The cofilin surface covered by this nanobody has two neighbouring parts: a helical face bearing hydrophobic side chains and a lysine, and a stretch of loops and short strands that includes the amino terminus. Structures and binding effects throughout are predictions from modelled interfaces, not measurements.

The target, a fungal cofilin: MASGVGINDQCLDIYQDLKLKHKYKYITFKLNDAFTEVVVDKAAETGTFDDFVGSLQATECRYAVFDFDYEKEGEGKRNKIVFISWIPGDSKLKARMVYASSLNNFAKAIEPQVQIQANDFDDIEFQAVLDKINRV

The starting nanobody: QVQLVESGGGLVQAGGSLRLSCAASGSISNIKLMGWYRQAPGKQRELVAAILFGVREGYADSVKGRFTISRDNAKNTVYLQMNSLKPGDTAVYYCNLELMNGPSAIEYWGQGTQVTVSS

The predicted pose of the binder on its target:
Amino acid sequence: MASGVGINDQCLDIYQDLKLKHKYKYITFKLNDAFTEVVVDKAAETGTFDDFVGSLQATECRYAVFDFDYEKEGEGKRNKIVFISWIPGDSKLKARMVYASSLNNFAKAIEPQVQIQANDFDDIEFQAVLDKINRV
Amino acid sequence: QVQLVESGGGLVQAGGSLRLSCAASGSISNIKLMGWYRQAPGKQRELVAAILFGVREGYADSVKGRFTISRDNAKNTVYLQMNSLKPGDTAVYYCNLELMNGPSAIEYWGQGTQVTVSS
């Protein structure tokens, strides 16, 4: 068996609702208490990017997907699904280790258009995310 | 059914070194984490260093660069090399082993070994 934590089937099911049905604006995920499996934390049908960022805690890790709306000069309105790993420095060492080690497997299952690794709120501000999306 | 036996603690002057050992015995499979916690008087137990899934090492900021965790797979033994010790490193050090058990985990703890760093 390969190392790393599992992924609860609900994570992939709810992600498909966001990706294919546009049912959710964003979804947050967390490790269960035993740090053995990624599970759904929150699924929001509406909300701004600022609402999403406001839901993050400086001391707790999360993964998330956000359907990010933006305008690109000369191309009009666009959207991209952004995967976010929130692994803040003030979180506990064990959590940071397990979230970091599980990141690639979970991101591979999501297959996001854009990935952002964030360790503090500066990494996840709206303009920082927009700059990442527009990098060519 | 898993036993953890720590050794190597003791009294040392600031700037000195100690090497802690933790021998694990019993039926051991599906190792998630092998690590060292410490607890100073009046403080919460904190993770100091760990090896996750046999390959990824992690360290608390307070010990990074000074402590090194390592493993002897043949002996199911984990070590903590502690260099440049400071009085603030004084604590009881506990060996910890976590095994994966499906969606849950099984934890084992050693009895602890005292490390005292004098100024």
């Amino acid at each position: 068996m390969a190392s790393g934590v599992g992924i609860n089937d609900q994570c992939l099911d709810i992600y498909q609702d966001l990706k294919l049905k546009h049912k959710y604006k964003y979804i947050t995920f967390k490790l269960n208490d035993a740090f053995t499996e990624v599970v759904v934390d929150k699924a929001a049908e509406t909300g701004t990017f600022d609402d999403f960022v406001g839901s993050l805690q400086a001391t707790e890790c999360r993964y998330a997907v956000f359907d990010f709306d933006y305008e690109k000069e000369g191309e009009g309105k666009r959207n991209k699904i952004v995967f976010i790993s929130w692994i803040p420095g003030d979180s506990k060492l064990k959590a940071r280790m397990v979230y970091a080690s599980s990141l690639n497997n979970f991101a591979k299952a999501i297959e996001p258009q854009v990935q952002i690794q964030a360790n503090d709120f500066d990494d996840i501000e709206f303009q920082a995310v927009l700059d990442k999306i527009n990098r060519v | 059914q898993v036993q953890l036996v720590e050794s190597g603690g003791g009294l040392v002057q600031a700037g000195g070194s100690l090497r802690l050992s933790c021998a694990a015995s019993g039926s051991i499979s599906n190792i998630k984490l092998m690590g060292w916690y410490r607890q100073a008087p009046g403080k919460q137990r904190e993770l100091v260093a760990a090896i996750l899934f046999g390959v990824r090492e992690g360290y608390a900021d307070s010990v990074k660069g000074r402590f090194t965790i390592s493993r002897d797979n043949a002996k199911n033994t984990v070590y903590l090399q502690m260099n440049s010790l400071k009085p603030g490193d004084t604590a009881v050090y506990y060996c910890n082993l976590e095994l994966m058990n499906g969606p849950s985990a099984i934890e084992y703890w050693g009895q602890g070994t005292q490390v005292t760093v004098s100024s």

Residues are numbered sequentially along each chain, not by an antibody scheme. At the start, the binder's Leu33, Leu47, Ala50 and Leu52 lie against cofilin's helix, and its Glu98 forms a salt bridge with cofilin's Lys94. The binder's Lys32, Phe53, Met100 and Pro103 meet the loops. Each round alters the reference, the best design so far.

For Glu57Ile with Gly102Arg, predicted binding to cofilin is higher. In CDR3, Gly102 only grazes cofilin's Thr36, whereas arginine rests on Gly6 and Thr36 and hydrogen-bonds to the Gly4 backbone. Position 57, in CDR2, remains marginal to cofilin's Met97. The arginine's reach is a plausible explanation, although the substitutions are not separated. Both enter the reference.

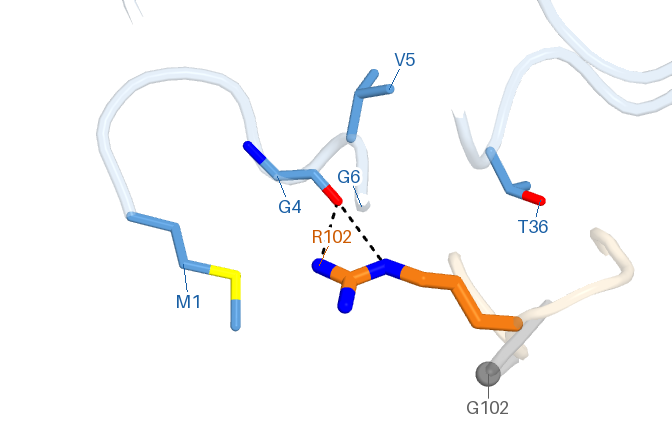
Gly102Arg near cofilin's Gly4, Gly6 and Thr36, with the old side chain gray, the new one orange and target residues blue. These views use one predicted model apiece and draw its polar contacts as dashes; the discussion ignores those that don't recur across predictions.

The Arg56Lys variant is predicted to keep roughly the affinity of the reference. This CDR2 side chain retains its positive charge and its contact with cofilin's Ser101 but leaves Ala100, a contact that seems to matter little. Arg56 stays.

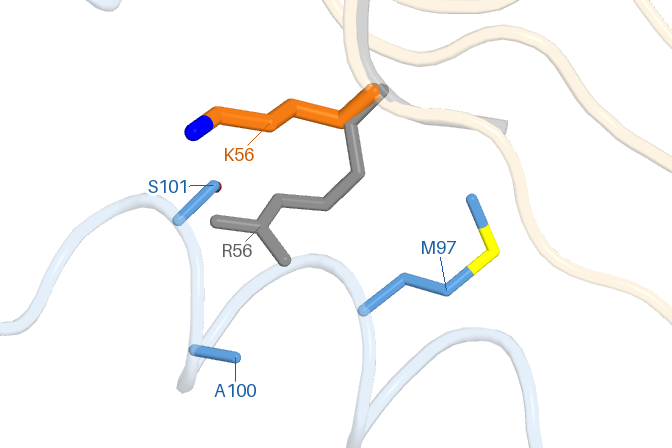
Arg56Lys beside cofilin's Met97, Ala100 and Ser101.

Given Leu33Trp, the variant is expected to surpass the reference in binding. Leucine in CDR1 touches cofilin's Lys94, while tryptophan spans both Lys94 and Met97. Its broad ring probably buries more of the lysine's hydrocarbon stem and the methionine, outweighing contacts lost by the binder's Ala50 and Arg56. Trp33 is carried forward.

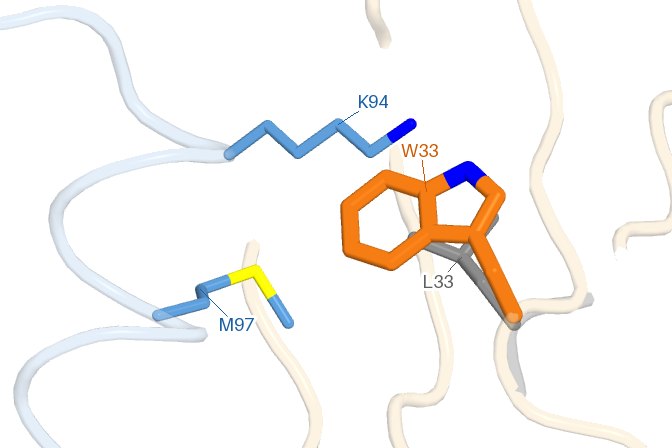
Leu33Trp beside cofilin's Lys94 and Met97.

For Trp33Leu with Asn101Arg, predicted binding is lower. Position 33 gives up cofilin's Met97, and position 101 in CDR3 makes no consistent contact with either side chain. The result agrees with the preceding round in favoring tryptophan, and the reference stands.

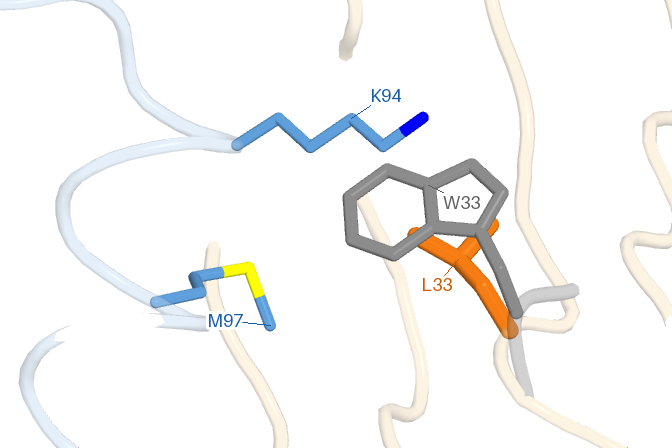
Trp33Leu beside cofilin's Lys94 and Met97.

The Tyr59Met, Glu98Gln variant is predicted to lose much affinity. Glutamine in CDR3 still hydrogen-bonds to cofilin's Lys94 but lacks the charge for a salt bridge. Position 59 in CDR2 only brushes cofilin's Leu93, before and after, so the missing charge is the likelier cause. Neither substitution is kept.

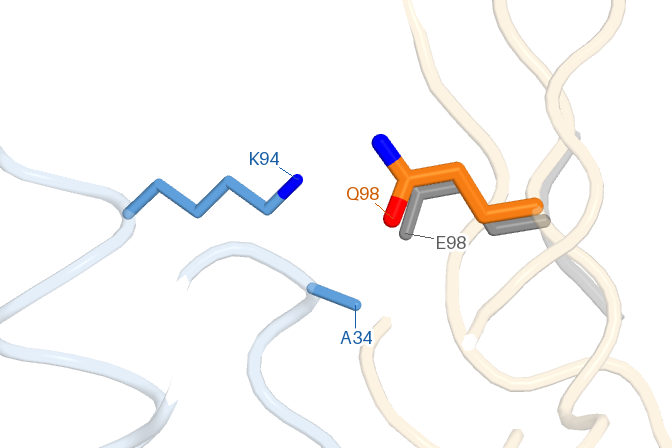
Glu98Gln near cofilin's Ala34 and Lys94.

Given Asn30Gly and Glu98Ser, the variant is expected to fall far short of the reference. Short, neutral serine loses the link to cofilin's Lys94, while position 30 in CDR1 has no stable contact either way. The binder shifts, and its Lys32 leaves cofilin's Ala34, Phe35 and Thr36. The salt bridge may help hold the binder in place, though glycine could also loosen CDR1. The pair is discarded.

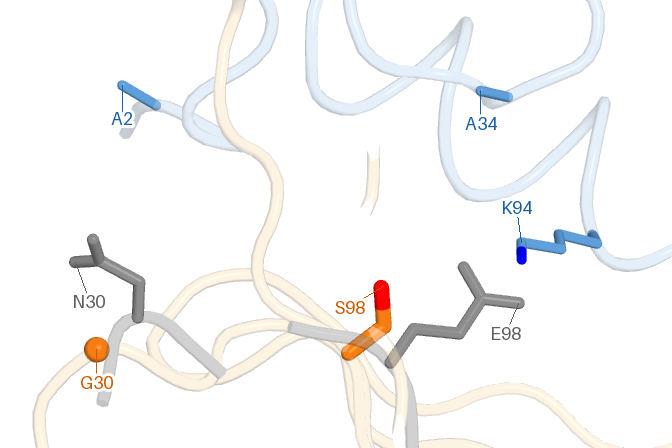
Glu98Ser and Asn30Gly, with cofilin's Ala2, Ala34 and Lys94.

For Ala50Trp with Phe53Gln, both in CDR2, predicted binding is much lower. In the reference, Ala50 lies at the edge of cofilin's Met97, and Phe53 covers its Gly4 and Val5. The variant cannot be placed reliably, so its contacts are unknown. Crowding by tryptophan or loss of the phenyl ring could be responsible, and neither change is retained.

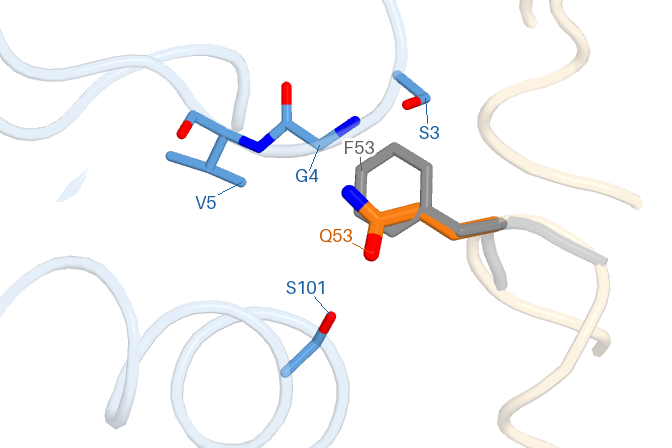
Phe53Gln near cofilin's Ser3, Gly4, Val5 and Ser101, with the variant laid onto the earlier design's pose.

The Met100Glu variant is predicted to suffer a large loss of affinity. Methionine in CDR3 lies against cofilin's Gly4 and Thr36, which glutamate scarcely reaches, and the binder's Phe53 also loses cofilin's Val5. A carboxylate is costly to strip of water without a positive partner, so this site appears to prefer a nonpolar chain. Met100 stays.

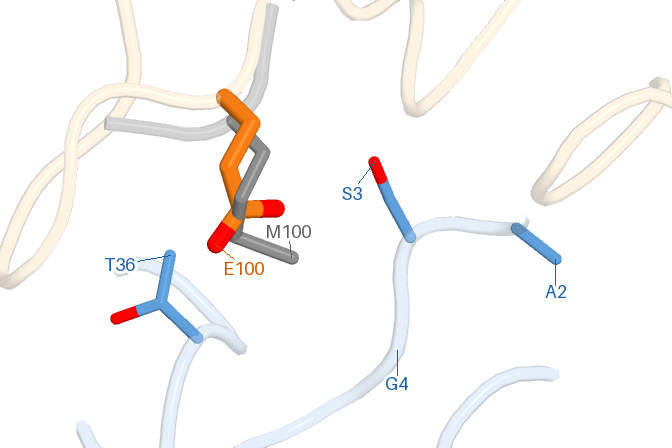
Met100Glu near cofilin's Ala2, Ser3, Gly4 and Thr36.

Given Arg56Leu and Arg102Asp, the variant is expected to bind far more weakly than the reference. Position 56 trades cofilin's Ser101 for Met97. Aspartate at 102 gives up arginine's hydrogen bond to the Gly4 backbone and its packing on Gly6, Thr36 and Glu37, keeping only a glancing contact with Thr36. A short acid plausibly suits this spot poorly, especially near cofilin's Glu37. The reference is unchanged.

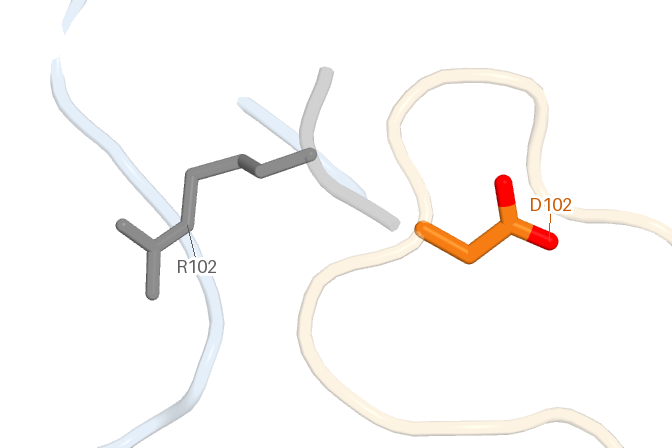
Arg102Asp, with the old binder laid onto the new pose and no target residue close enough to draw.

For Ala50Gly with Glu98Asp, predicted binding is lower. Position 50 remains peripheral to cofilin's Met97, and aspartate preserves the salt bridge to Lys94, but the binder's Lys32 loses the Ala34 to Thr36 loop. The drop is smaller than in the variants with a neutral residue 98, which suggests that the charge matters. The remaining cost could come from the shorter acid or the glycine, and both are set aside.

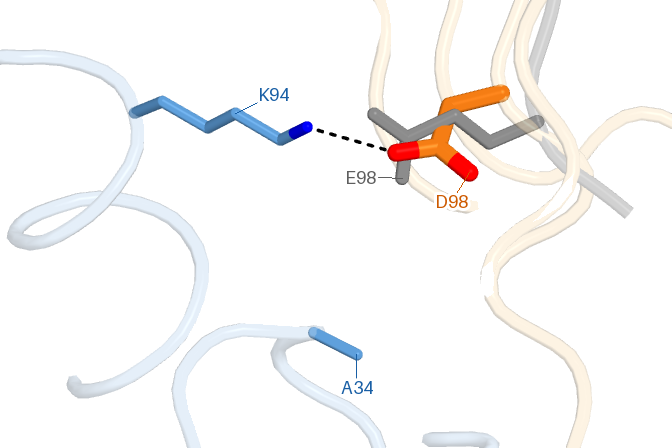
Glu98Asp near cofilin's Ala34 and Lys94.

The Gly58Asn variant is predicted to lose affinity. Glycine in CDR2 hardly meets cofilin's Leu93 and Met97, while asparagine presses against both. Added contact is not necessarily favorable: a polar amide may fit badly on this hydrophobic patch, or the backbone may prefer glycine. Gly58 stays.

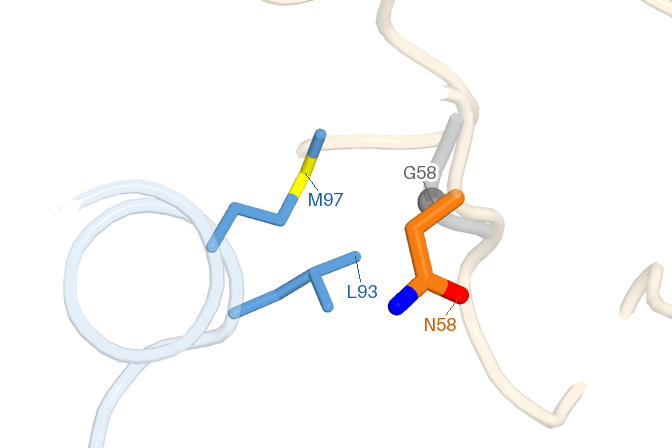
Gly58Asn beside cofilin's Leu93 and Met97.

Given Gly58Asn together with Ser104Arg, the variant is expected to fall well below the reference in binding. Asparagine makes the same contacts as before, and position 104 in CDR3 only skims cofilin's Ala34 and Thr36 with either residue. Comparison with Gly58Asn alone suggests that arginine adds a penalty, which the contacts do not explain. Neither is adopted.

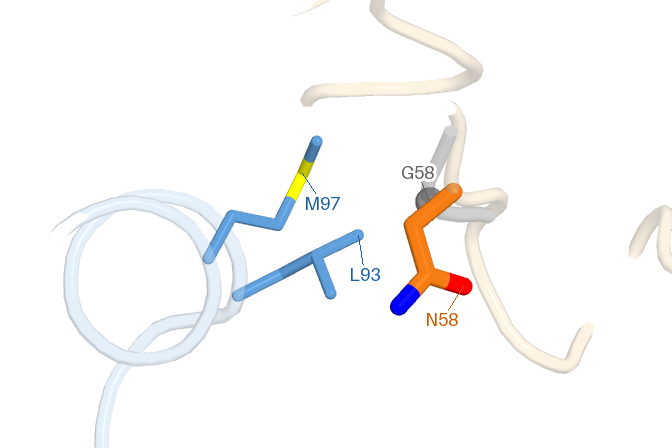
Gly58Asn in the double variant, beside cofilin's Leu93 and Met97.

For Arg56Gly with Arg102Tyr, predicted binding is about steady. Tyrosine covers cofilin's Gly6, Thr36 and Glu37 as arginine does, but hydrogen-bonds to Glu37 instead of Gly4. Position 56 loses cofilin's Ser101, and the binder's Val55 gains Ser3 and Ser101 as its Phe53 leaves Gly4 and Val5. Gains and losses may cancel, but a positive charge at 102 seems dispensable. The reference stands.

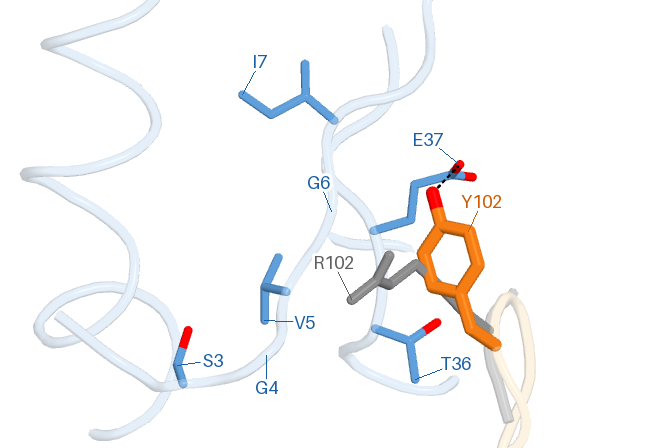
Arg102Tyr near cofilin's Gly4, Gly6, Thr36 and Glu37.

The Leu52Ile, Tyr59Leu variant is predicted to lose affinity. Isoleucine in CDR2 keeps cofilin's Met97 but exchanges Val98 for Ser101, while Leu59 only borders Leu93 and Met97. Branching nearer the backbone may fit the helix less well, although loss of the tyrosine could also contribute. Both are dropped.

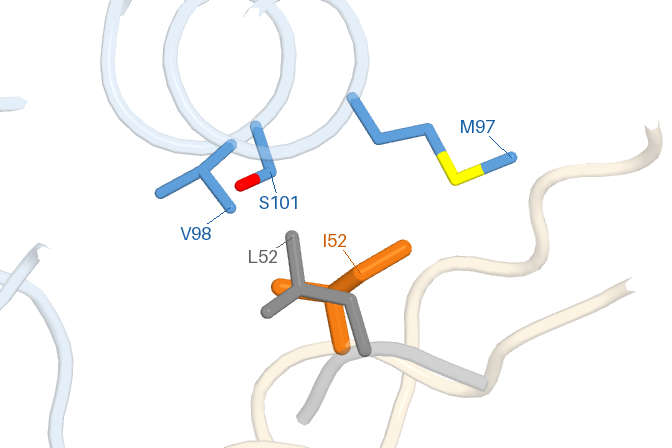
Leu52Ile beside cofilin's Met97, Val98 and Ser101.

Given Lys32Phe and Arg56Met, the variant is expected to surpass the reference in binding. Phenylalanine in CDR1 keeps contact with cofilin's Phe35, gives up Thr36 and the hydrogen bond to the Ala34 backbone, and removes a positive charge close to Lys94. Methionine at 56 moves from cofilin's Ser101 to Met97. Less repulsion and better nonpolar packing could both help, and the pair is carried forward.

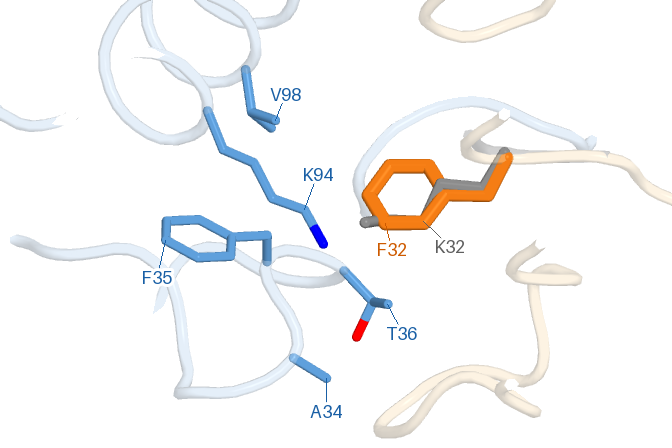
Lys32Phe near cofilin's Ala34, Phe35, Thr36 and Lys94.

This variant is the best overall, combining Lys32Phe, Leu33Trp, Arg56Met, Glu57Ile and Gly102Arg. Its interface is modelled with confidence, and its predicted binding is far stronger than that of the starting design.

Its sequence: QVQLVESGGGLVQAGGSLRLSCAASGSISNIFWMGWYRQAPGKQRELVAAILFGVMIGYADSVKGRFTISRDNAKNTVYLQMNSLKPGDTAVYYCNLELMNRPSAIEYWGQGTQVTVSS

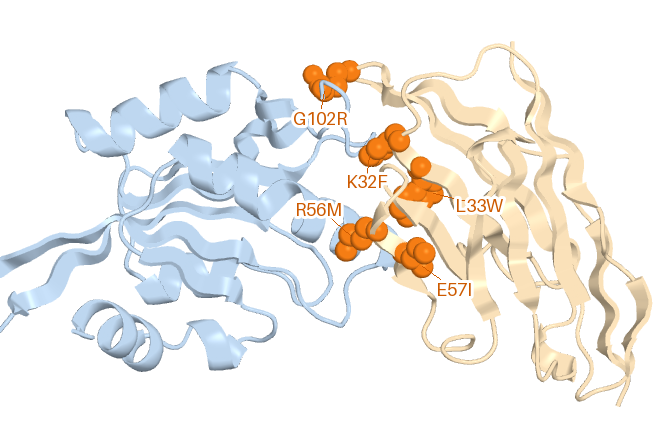
The final complex, with cofilin pale blue, the binder pale orange and side chains that differ from the start as orange spheres.

On cofilin's helix, the predictions favor an acid at binder position 98 to pair with Lys94, and nonpolar cover over Leu93, Met97 and Val98. The binder's Trp33 is directly supported by a single substitution, and Leu47, Leu52 and Met56 complete that cover. Against cofilin's loops, they favor Phe32 on Phe35, Phe53 on Gly4 and Val5, and Met100 on Thr36, with the Pro103 backbone bonding to Asn32 and Thr36. Binder position 102 appears to suit a large hydrogen-bonding residue, arginine or tyrosine, over cofilin's Gly6 and Thr36.

The predictions disfavor glutamate at binder position 100 and asparagine at 58. With less certainty, since these changes come in pairs, they also argue against a neutral residue at 98, aspartate at 102, arginine at 104 and a positive charge beside cofilin's Lys94.